# Mutating a nanobody against an acyl carrier protein

The target was an acyl carrier protein from Paenibacillus.

Target sequence: MTEEQVKEKLRAIISEAIEIDEFDDNDEFIRDLGVDSMMTIEIVSRIEKAFKVTIPENSLSEFRDLQHTSRAMSIILKQHELVK

Starting nanobody, numbered sequentially along the chain: DVQLVESGGGLVQAGGSLRVSCAASGRTFSTNAYGWFRQAPGKEREFVAAIDVSDDSTYYADSVKGRFTISRDSAKNTVYLQMNSLKPEDTAVYYCAAVVIRYDESLGHPVPYMYWGQGTQVTVSS

This is the structural model for those sequences.
């Protein structure tokens, strides 16, 4: 998957989980979009299911907005392919 | 941060019940939510249940709703998953998770942290 394809798949997941149809790639999930701890669990769960990977504990610090999350997910997906 | 240790897994017959526990230690006072996930062999890790520390509100995966109950004892820093009407499909390693959201001064924004236990095996025989 390209990073753009990853971003759009993430946008769909996050939009549904937070019930906001449109948001900017640089809107912060917690500060600007109101993501809380329960939404975080839901988003992580949906991402792991959709991409068929486990998100490393230390990767969540990059999940501040859609742009940074897309980059972090692209790295995770490449690492998953190398281990495969 | 937060350390999590699961216990209470084992072998149980279909239709039976089992309670798994998650003992939390470390900086537990800052935890915002706890959750249970499970992973069966050859499958991805999936959400089971979650509890919000602020108001004890709960969420369940559709596959366990009505059969499983998440709860916690704040005095013991322990989270429980009561599993009733168990099915062979519930066979998995059950993981406890804790979510902490805190502002990170060096990054300049709030950061979610998620801590995981090592898991406890639940096996449901037919």

All structures and binding effects described here were computed rather than measured, so however plausible, they remain predictions.

## 1. Ala50→Tyr + Ile51→Phe

Ala50→Tyr + Ile51→Phe, in the binder's CDR2 loop, was predicted to weaken binding relative to the start. Ala50 had rested against target Met38 and Ile41. Tyrosine kept both and hydrogen-bonded to target Ser37 and the Met38 backbone, while Phe51 made no lasting contact. Binder Ala33 and Asp52 lost their packing, however, suggesting that the added bulk displaced them.

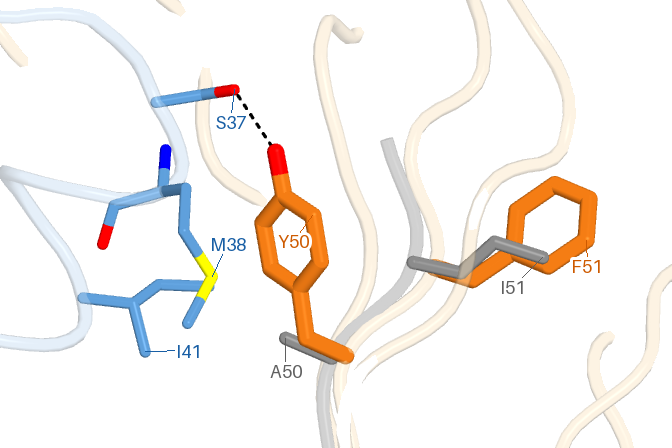
Ala50→Tyr + Ile51→Phe, with old side chains in gray, new ones in orange, and target Ser37, Met38 and Ile41 in blue. Dashes in these pictures mark polar contacts in a single prediction; the text counts only contacts that most of the models share.

## 2. Ala50→Gln + Pro110→Arg + Tyr115→Val

With Ala50→Gln + Pro110→Arg + Tyr115→Val, the modelled interaction got much weaker than that of the starting design, still the current lead. The variant could not be placed reliably, so only the old contacts offered clues. Ala50 had touched target Met38 and Ile41, and Pro110, in CDR3, target Ile30. Polar replacements may have suited these hydrophobic partners poorly.

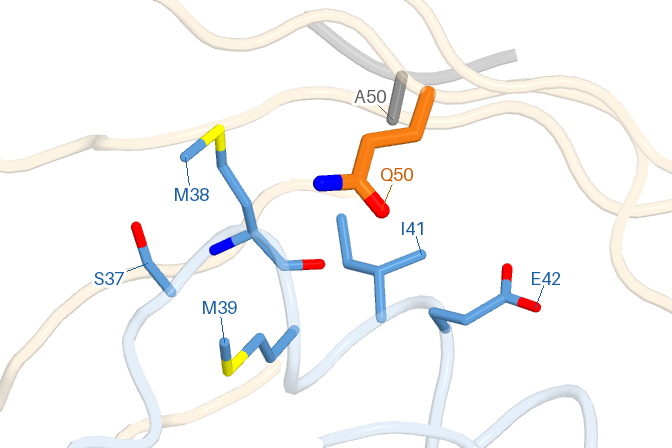
Ala50→Gln beside target Ser37, Met38 and Ile41.

## 3. Asn32→Thr + Ala33→Glu + Ala50→Gly

Asn32→Thr + Ala33→Glu + Ala50→Gly was computed to be highly unfavorable and gave no dependable complex. In CDR1, Ala33 had sat against target Ser37, which Asn32 only grazed. Glutamate may have forced a charge into a tight space, while glycine removed the methyl group facing target Met38 and Ile41.

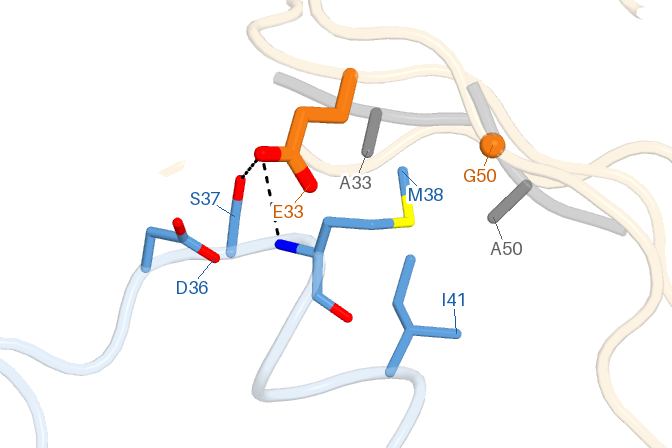
Ala33→Glu + Ala50→Gly with target Asp36, Ser37, Met38 and Ile41.

## 4. Asn32→Pro + Tyr115→Phe

Asn32→Pro + Tyr115→Phe was predicted to strengthen binding, and this variant became the current lead. Both positions stayed peripheral, brushing target Ser37 and Glu57 respectively. Elsewhere, binder Ala33 reached target Met38, binder Phe47 reached target Ser45, and the backbone of binder Val99 hydrogen-bonded to target Ser37, although binder Ile101 lost its packing there. Proline restricts the backbone and may have reseated the loops, but neither mutation was tested alone.

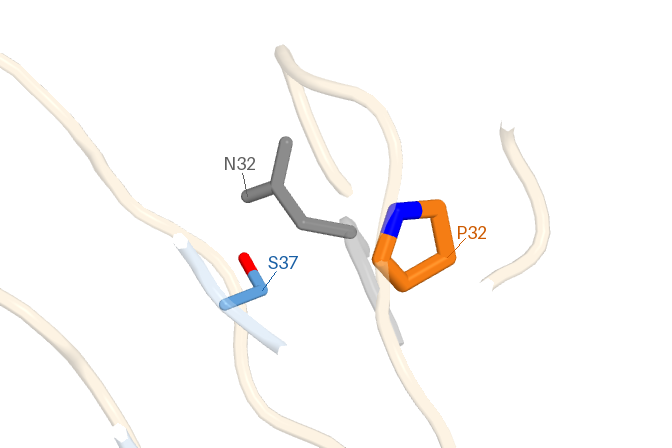
Asn32→Pro next to target Ser37.

## 5. Pro32→Asp + Phe115→Ile

The modelled interaction got weaker with Pro32→Asp + Phe115→Ile. Asp32 hydrogen-bonded to target Ser37, which proline had only skimmed, but the backbone bond from binder Val99 to that serine disappeared. Ile115 also lost the faint contact with target Glu57. The new hydrogen bond seemed to replace an existing one rather than add to it.

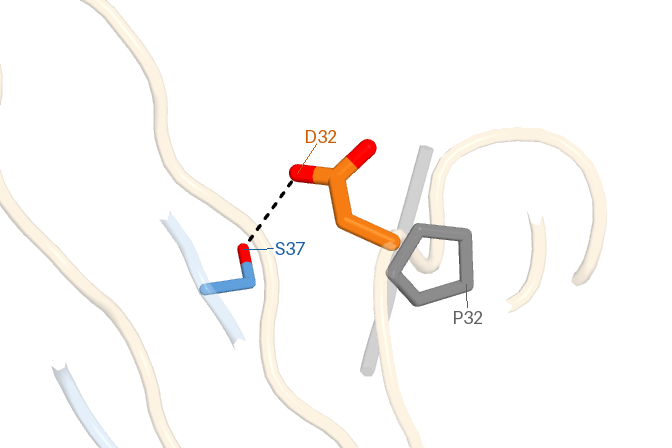
Pro32→Asp next to target Ser37.

## 6. Tyr59→Phe + Ile101→Lys

Tyr59→Phe + Ile101→Lys was predicted to diminish binding sharply. In CDR2, position 59 drew back from target Met38. In CDR3, Ile101 had lain against target Ile30 and Asp36, but lysine kept only Ile30 and formed no salt bridge with the aspartate. Binder Val99 also lost its backbone hydrogen bond, and His109 and Pro110 lost packing, suggesting a wider disturbance of the loop.

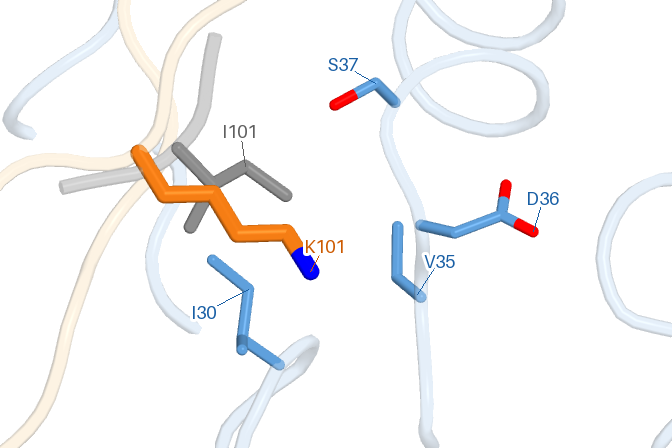
Ile101→Lys among target Ile30, Val35, Asp36 and Ser37.

## 7. His109→Asp + Pro110→Val

The CDR3 pair His109→Asp + Pro110→Val was computed to be unfavorable. His109 had leaned on target Arg64. Aspartate might have paired with that arginine, but instead lay near target Glu28, where like charges probably repelled. Val110 kept proline's contact with target Ile30 but not with Arg31.

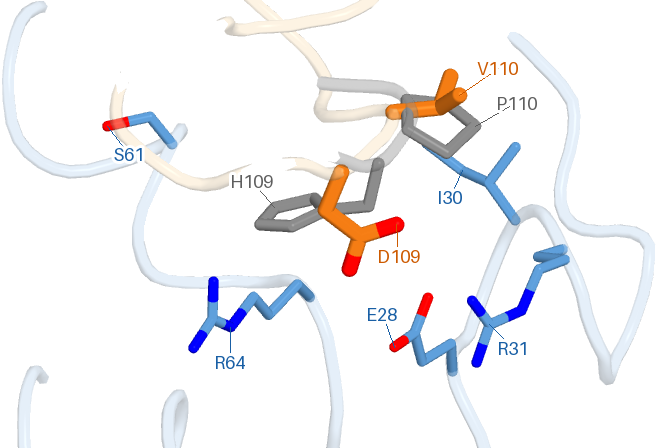
His109→Asp + Pro110→Val with target Glu28, Ile30, Arg31 and Arg64.

## 8. Pro32→Asn + Pro112→Ala

Pro32→Asn + Pro112→Ala was predicted to boost binding, and the variant, still carrying Phe115, took over as the current lead. In CDR3, Pro112 had pressed on target Ile30, whereas alanine lightly touched target Ile30, Thr40, Leu60 and Ser61. The restored Asn32 grazed target Ser37, and binder Ile101 regained its packing there. Binder Asp52 no longer lay close to the like charge of target Asp36, although binder Ala33 and Phe47 gave up their added contacts. A more relaxed CDR3 and less repulsion may both have helped.

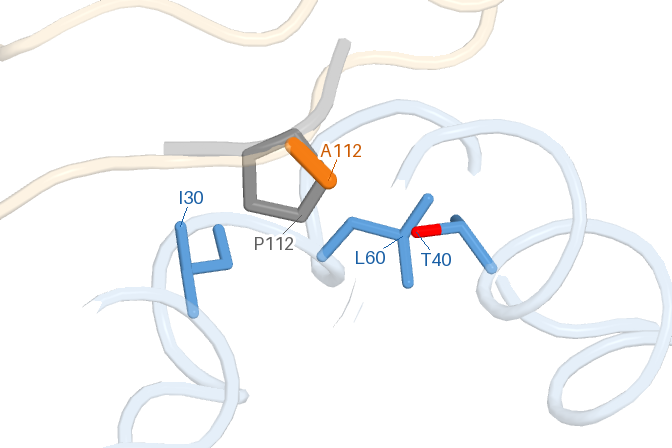
Pro112→Ala facing target Ile30, Thr40 and Leu60.

## 9. Asn32→Thr + Val111→Ala + Phe115→Tyr

Asn32→Thr + Val111→Ala + Phe115→Tyr made the modelled interaction far weaker, and no trustworthy arrangement emerged. Binder positions 32 and 115 had been marginal contacts, whereas Val111 in CDR3 had rested on target Ser61. Trimming the valine plausibly removed useful packing, although the threonine may also have contributed.

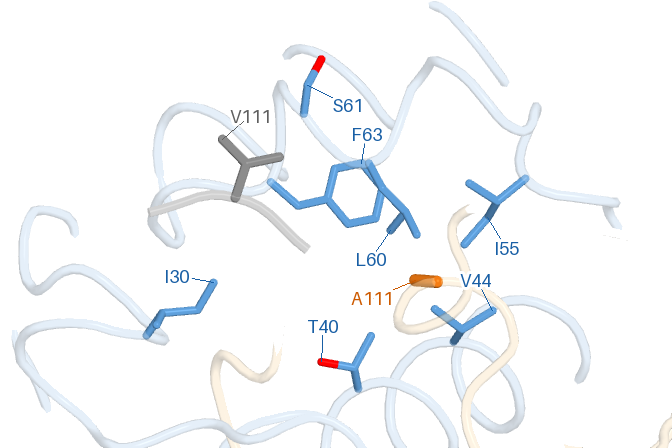
Val111→Ala, overlaid on the earlier design's pose, near target Leu60, Ser61 and Phe63.

## 10. Asp52→Trp + His109→Glu + Ala112→Tyr

Asp52→Trp + His109→Glu + Ala112→Tyr was predicted to weaken binding greatly, leaving the binder's position uncertain. Asp52 in CDR2 had contacted target Met38, and Ala112 had sat near target Thr40, so large rings may have crowded both sites. Glutamate replaced the histidine lying against target Arg64 and could have been repelled by target Glu28.

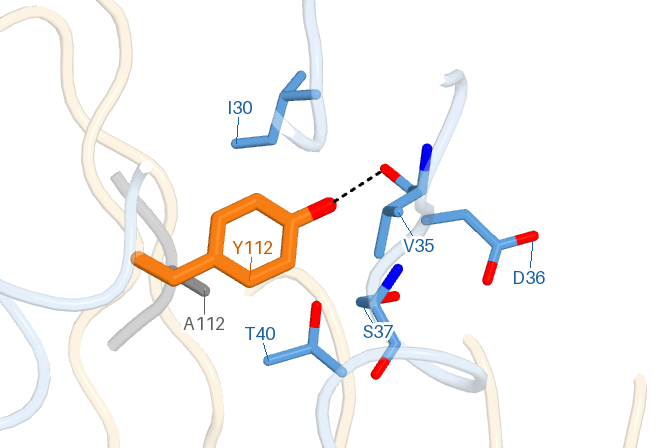
Ala112→Tyr with target Ile30, Val35 and Thr40.

## 11. Phe29→Ser + Thr31→Ile + Phe115→Tyr

Phe29→Ser + Thr31→Ile + Phe115→Tyr was computed to be favorable, and all three mutations passed into the current lead. The binder's CDR1 positions 29 and 31 had no persistent target contact before or after, and Tyr115 brushed target Glu57 just as phenylalanine had. The contacts did not explain the gain.

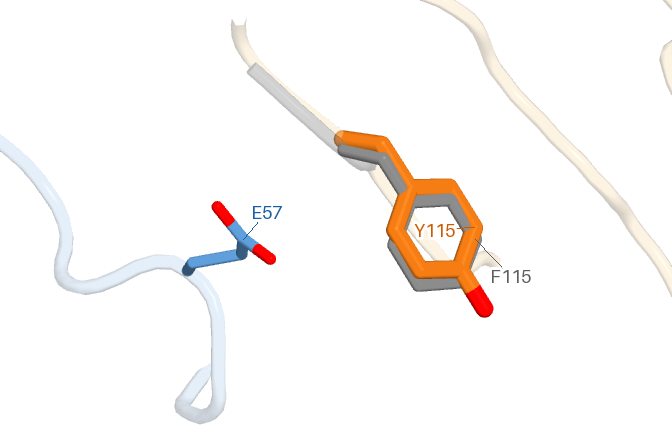
Phe115→Tyr beside target Glu57.

## 12. Ser57→Phe + Val99→Gln

With Ser57→Phe + Val99→Gln, the modelled interaction became much weaker, and the complex was poorly defined. Ser57 in CDR2 had only skimmed target Met38, but Val99 in CDR3 had nestled against the target helix at Ser37, Thr40 and Ile41. A longer, polar glutamine probably fitted badly there, though the new phenylalanine could have shared the blame.

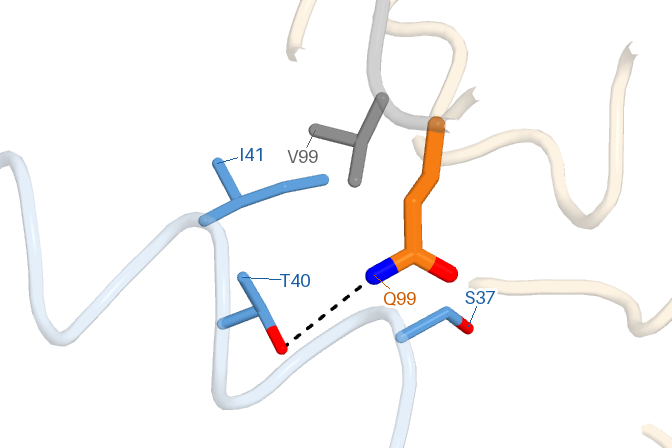
Val99→Gln against target Ser37, Thr40 and Ile41.

## 13. Ala33→Ser + Val99→Gln + Ile101→Thr

Ala33→Ser + Val99→Gln + Ile101→Thr was predicted to diminish binding severely, with no reliable placement. The original side chains had formed a nonpolar cluster around target Ser37, and every replacement was more polar. Burying polar groups without partners is costly, which may explain the loss. Gln99 again came under suspicion without being isolated.

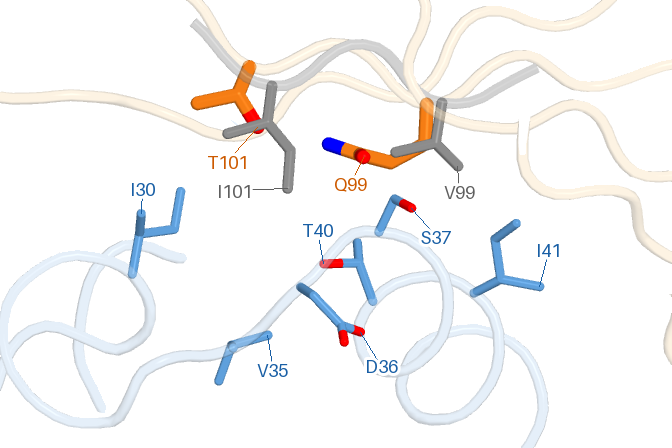
Val99→Gln + Ile101→Thr with target Ile30, Asp36, Ser37, Thr40 and Ile41.

## 14. Ile101→Val + Ala112→Gly

Ile101→Val + Ala112→Gly was computed to be strongly unfavorable. Ile101 had fitted against target Ile30, Asp36 and Ser37, but valine scarcely reached Ile30 and Ser37. Glycine lost the contact that Ala112 made with target Thr40 in the current lead, and binder Ala50 slipped off target Ile41. Each mutation removed just one carbon, so a close fit, or the loop's stiffness, appeared to matter.

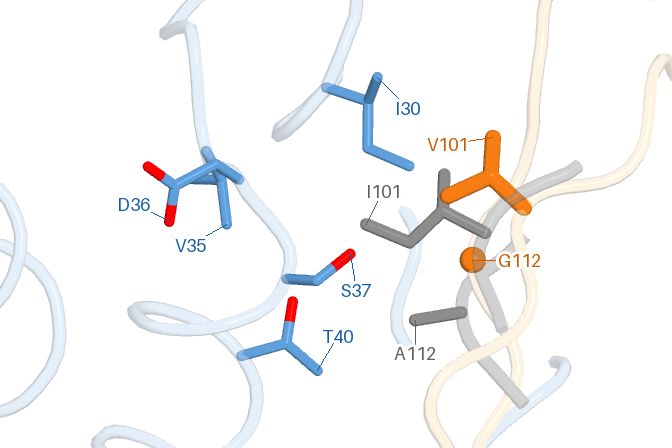
Ile101→Val + Ala112→Gly with target Ile30, Asp36, Ser37 and Thr40.

## 15. Ala50→Trp + Ala112→Val

Ala50→Trp + Ala112→Val left the modelled interaction far weaker and its geometry unresolved. Ala50 had faced target Met38 and Ile41, and Ala112 target Thr40. Either the large indole or the branched valine may have needed more room than the interface offered.

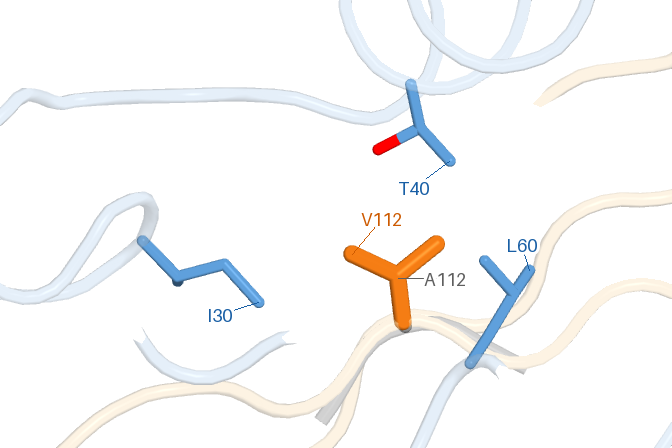
Ala112→Val, superimposed on the earlier design's pose, with target Ile30, Thr40 and Leu60.

## 16. Val111→Leu + Tyr115→His

Val111→Leu + Tyr115→His was predicted to weaken binding substantially and yielded no convincing complex. Val111 had contacted target Ser61, while Tyr115 hardly met target Glu57. Taken with the alanine in variant 9, this suggested that position 111 needed valine's particular shape, although neither replacement came alone.

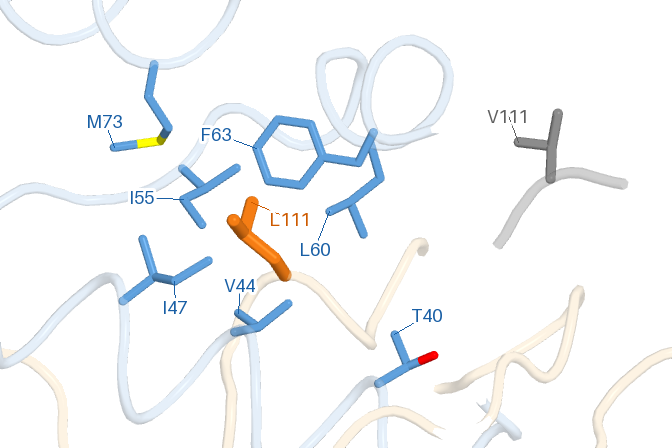
Val111→Leu, placed in the earlier design's pose, near target Val44, Ile55, Leu60 and Phe63.

## 17. Ala33→Asn + Ala112→Trp

Ala33→Asn + Ala112→Trp was computed to be very unfavorable. Asn33 kept alanine's contact with target Ser37, added a hydrogen bond to it and reached target Ile41. Trp112 extended beyond target Thr40 to the target's Phe29, Ile30, Val35, Leu60 and Phe63, while binder Ala50 lost target Ile41. These richer contacts did not account for the result; accommodating the larger side chains may have strained the fit.

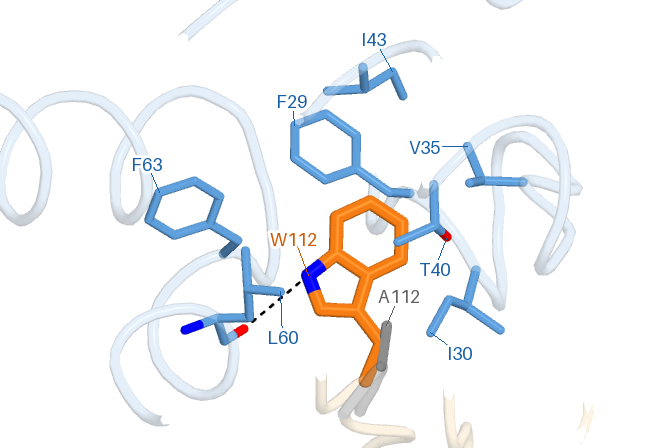
Ala112→Trp among target Phe29, Ile30, Val35, Thr40, Leu60 and Phe63.

## 18. Ile51→Tyr + Pro110→Trp

Ile51→Tyr + Pro110→Trp was predicted to leave binding essentially unchanged, so the current lead was kept. Position 51 still only grazed target Met38, and Trp110 retained target Ile30 but not Arg31. Binder Ala33 and Ala50 lost contact with target Ser37 and Ile41 respectively. The mutated sites seemed to tolerate bulk without profiting from it.

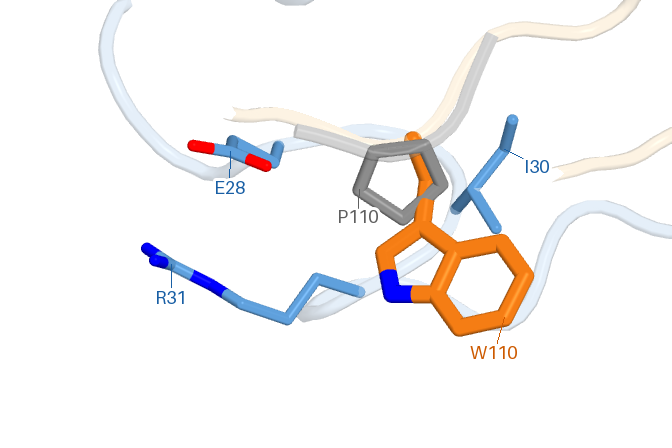
Pro110→Trp beside target Glu28, Ile30 and Arg31.

## What this target wants from a binder

Variant 11 was the best design overall, with a modelled interaction far stronger than the starting one. Because positions 32 and 115 had reverted, it differed from the start only by Phe29→Ser + Thr31→Ile + Pro112→Ala.

Final sequence: DVQLVESGGGLVQAGGSLRVSCAASGRTSSINAYGWFRQAPGKEREFVAAIDVSDDSTYYADSVKGRFTISRDSAKNTVYLQMNSLKPEDTAVYYCAAVVIRYDESLGHPVAYMYWGQGTQVTVSS

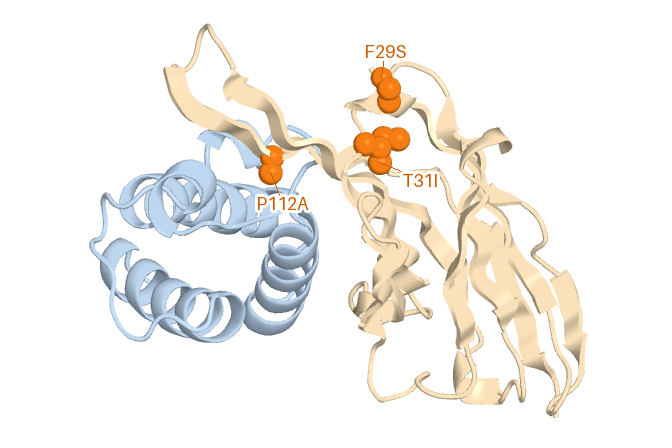
The final complex, with the target in pale blue, the binder in pale orange, and side chains that differ from the start as orange spheres.

The predictions favored compact, nonpolar side chains against the target helix bearing Ser37, Met38, Thr40 and Ile41: alanine at binder positions 33, 50 and 112, and valine at 99. In the rest of CDR3, they favored Ile101 against target Ile30, Asp36 and Ser37, His109 against target Arg64, and Val111 against target Ser61. Binder position 110, on target Ile30, appeared more tolerant. Since mutations always came in groups, these preferences were inferences.

Several unmutated residues completed the interface. Binder Phe37 and Phe47 covered target Ile41 and Ser45, binder Arg45 formed a salt bridge with target Glu48, binder Met114 met target Val44 and Leu60, and binder Trp116 lay on target Glu57.

The predictions argued against enlarging the binder's interface alanines or cutting them to glycine, placing polar residues at 99 or 101, resizing Ile101 or Val111, and putting an acid at 109. They favored preserving a snug fit over adding hydrogen bonds or bulk at the expense of neighboring contacts.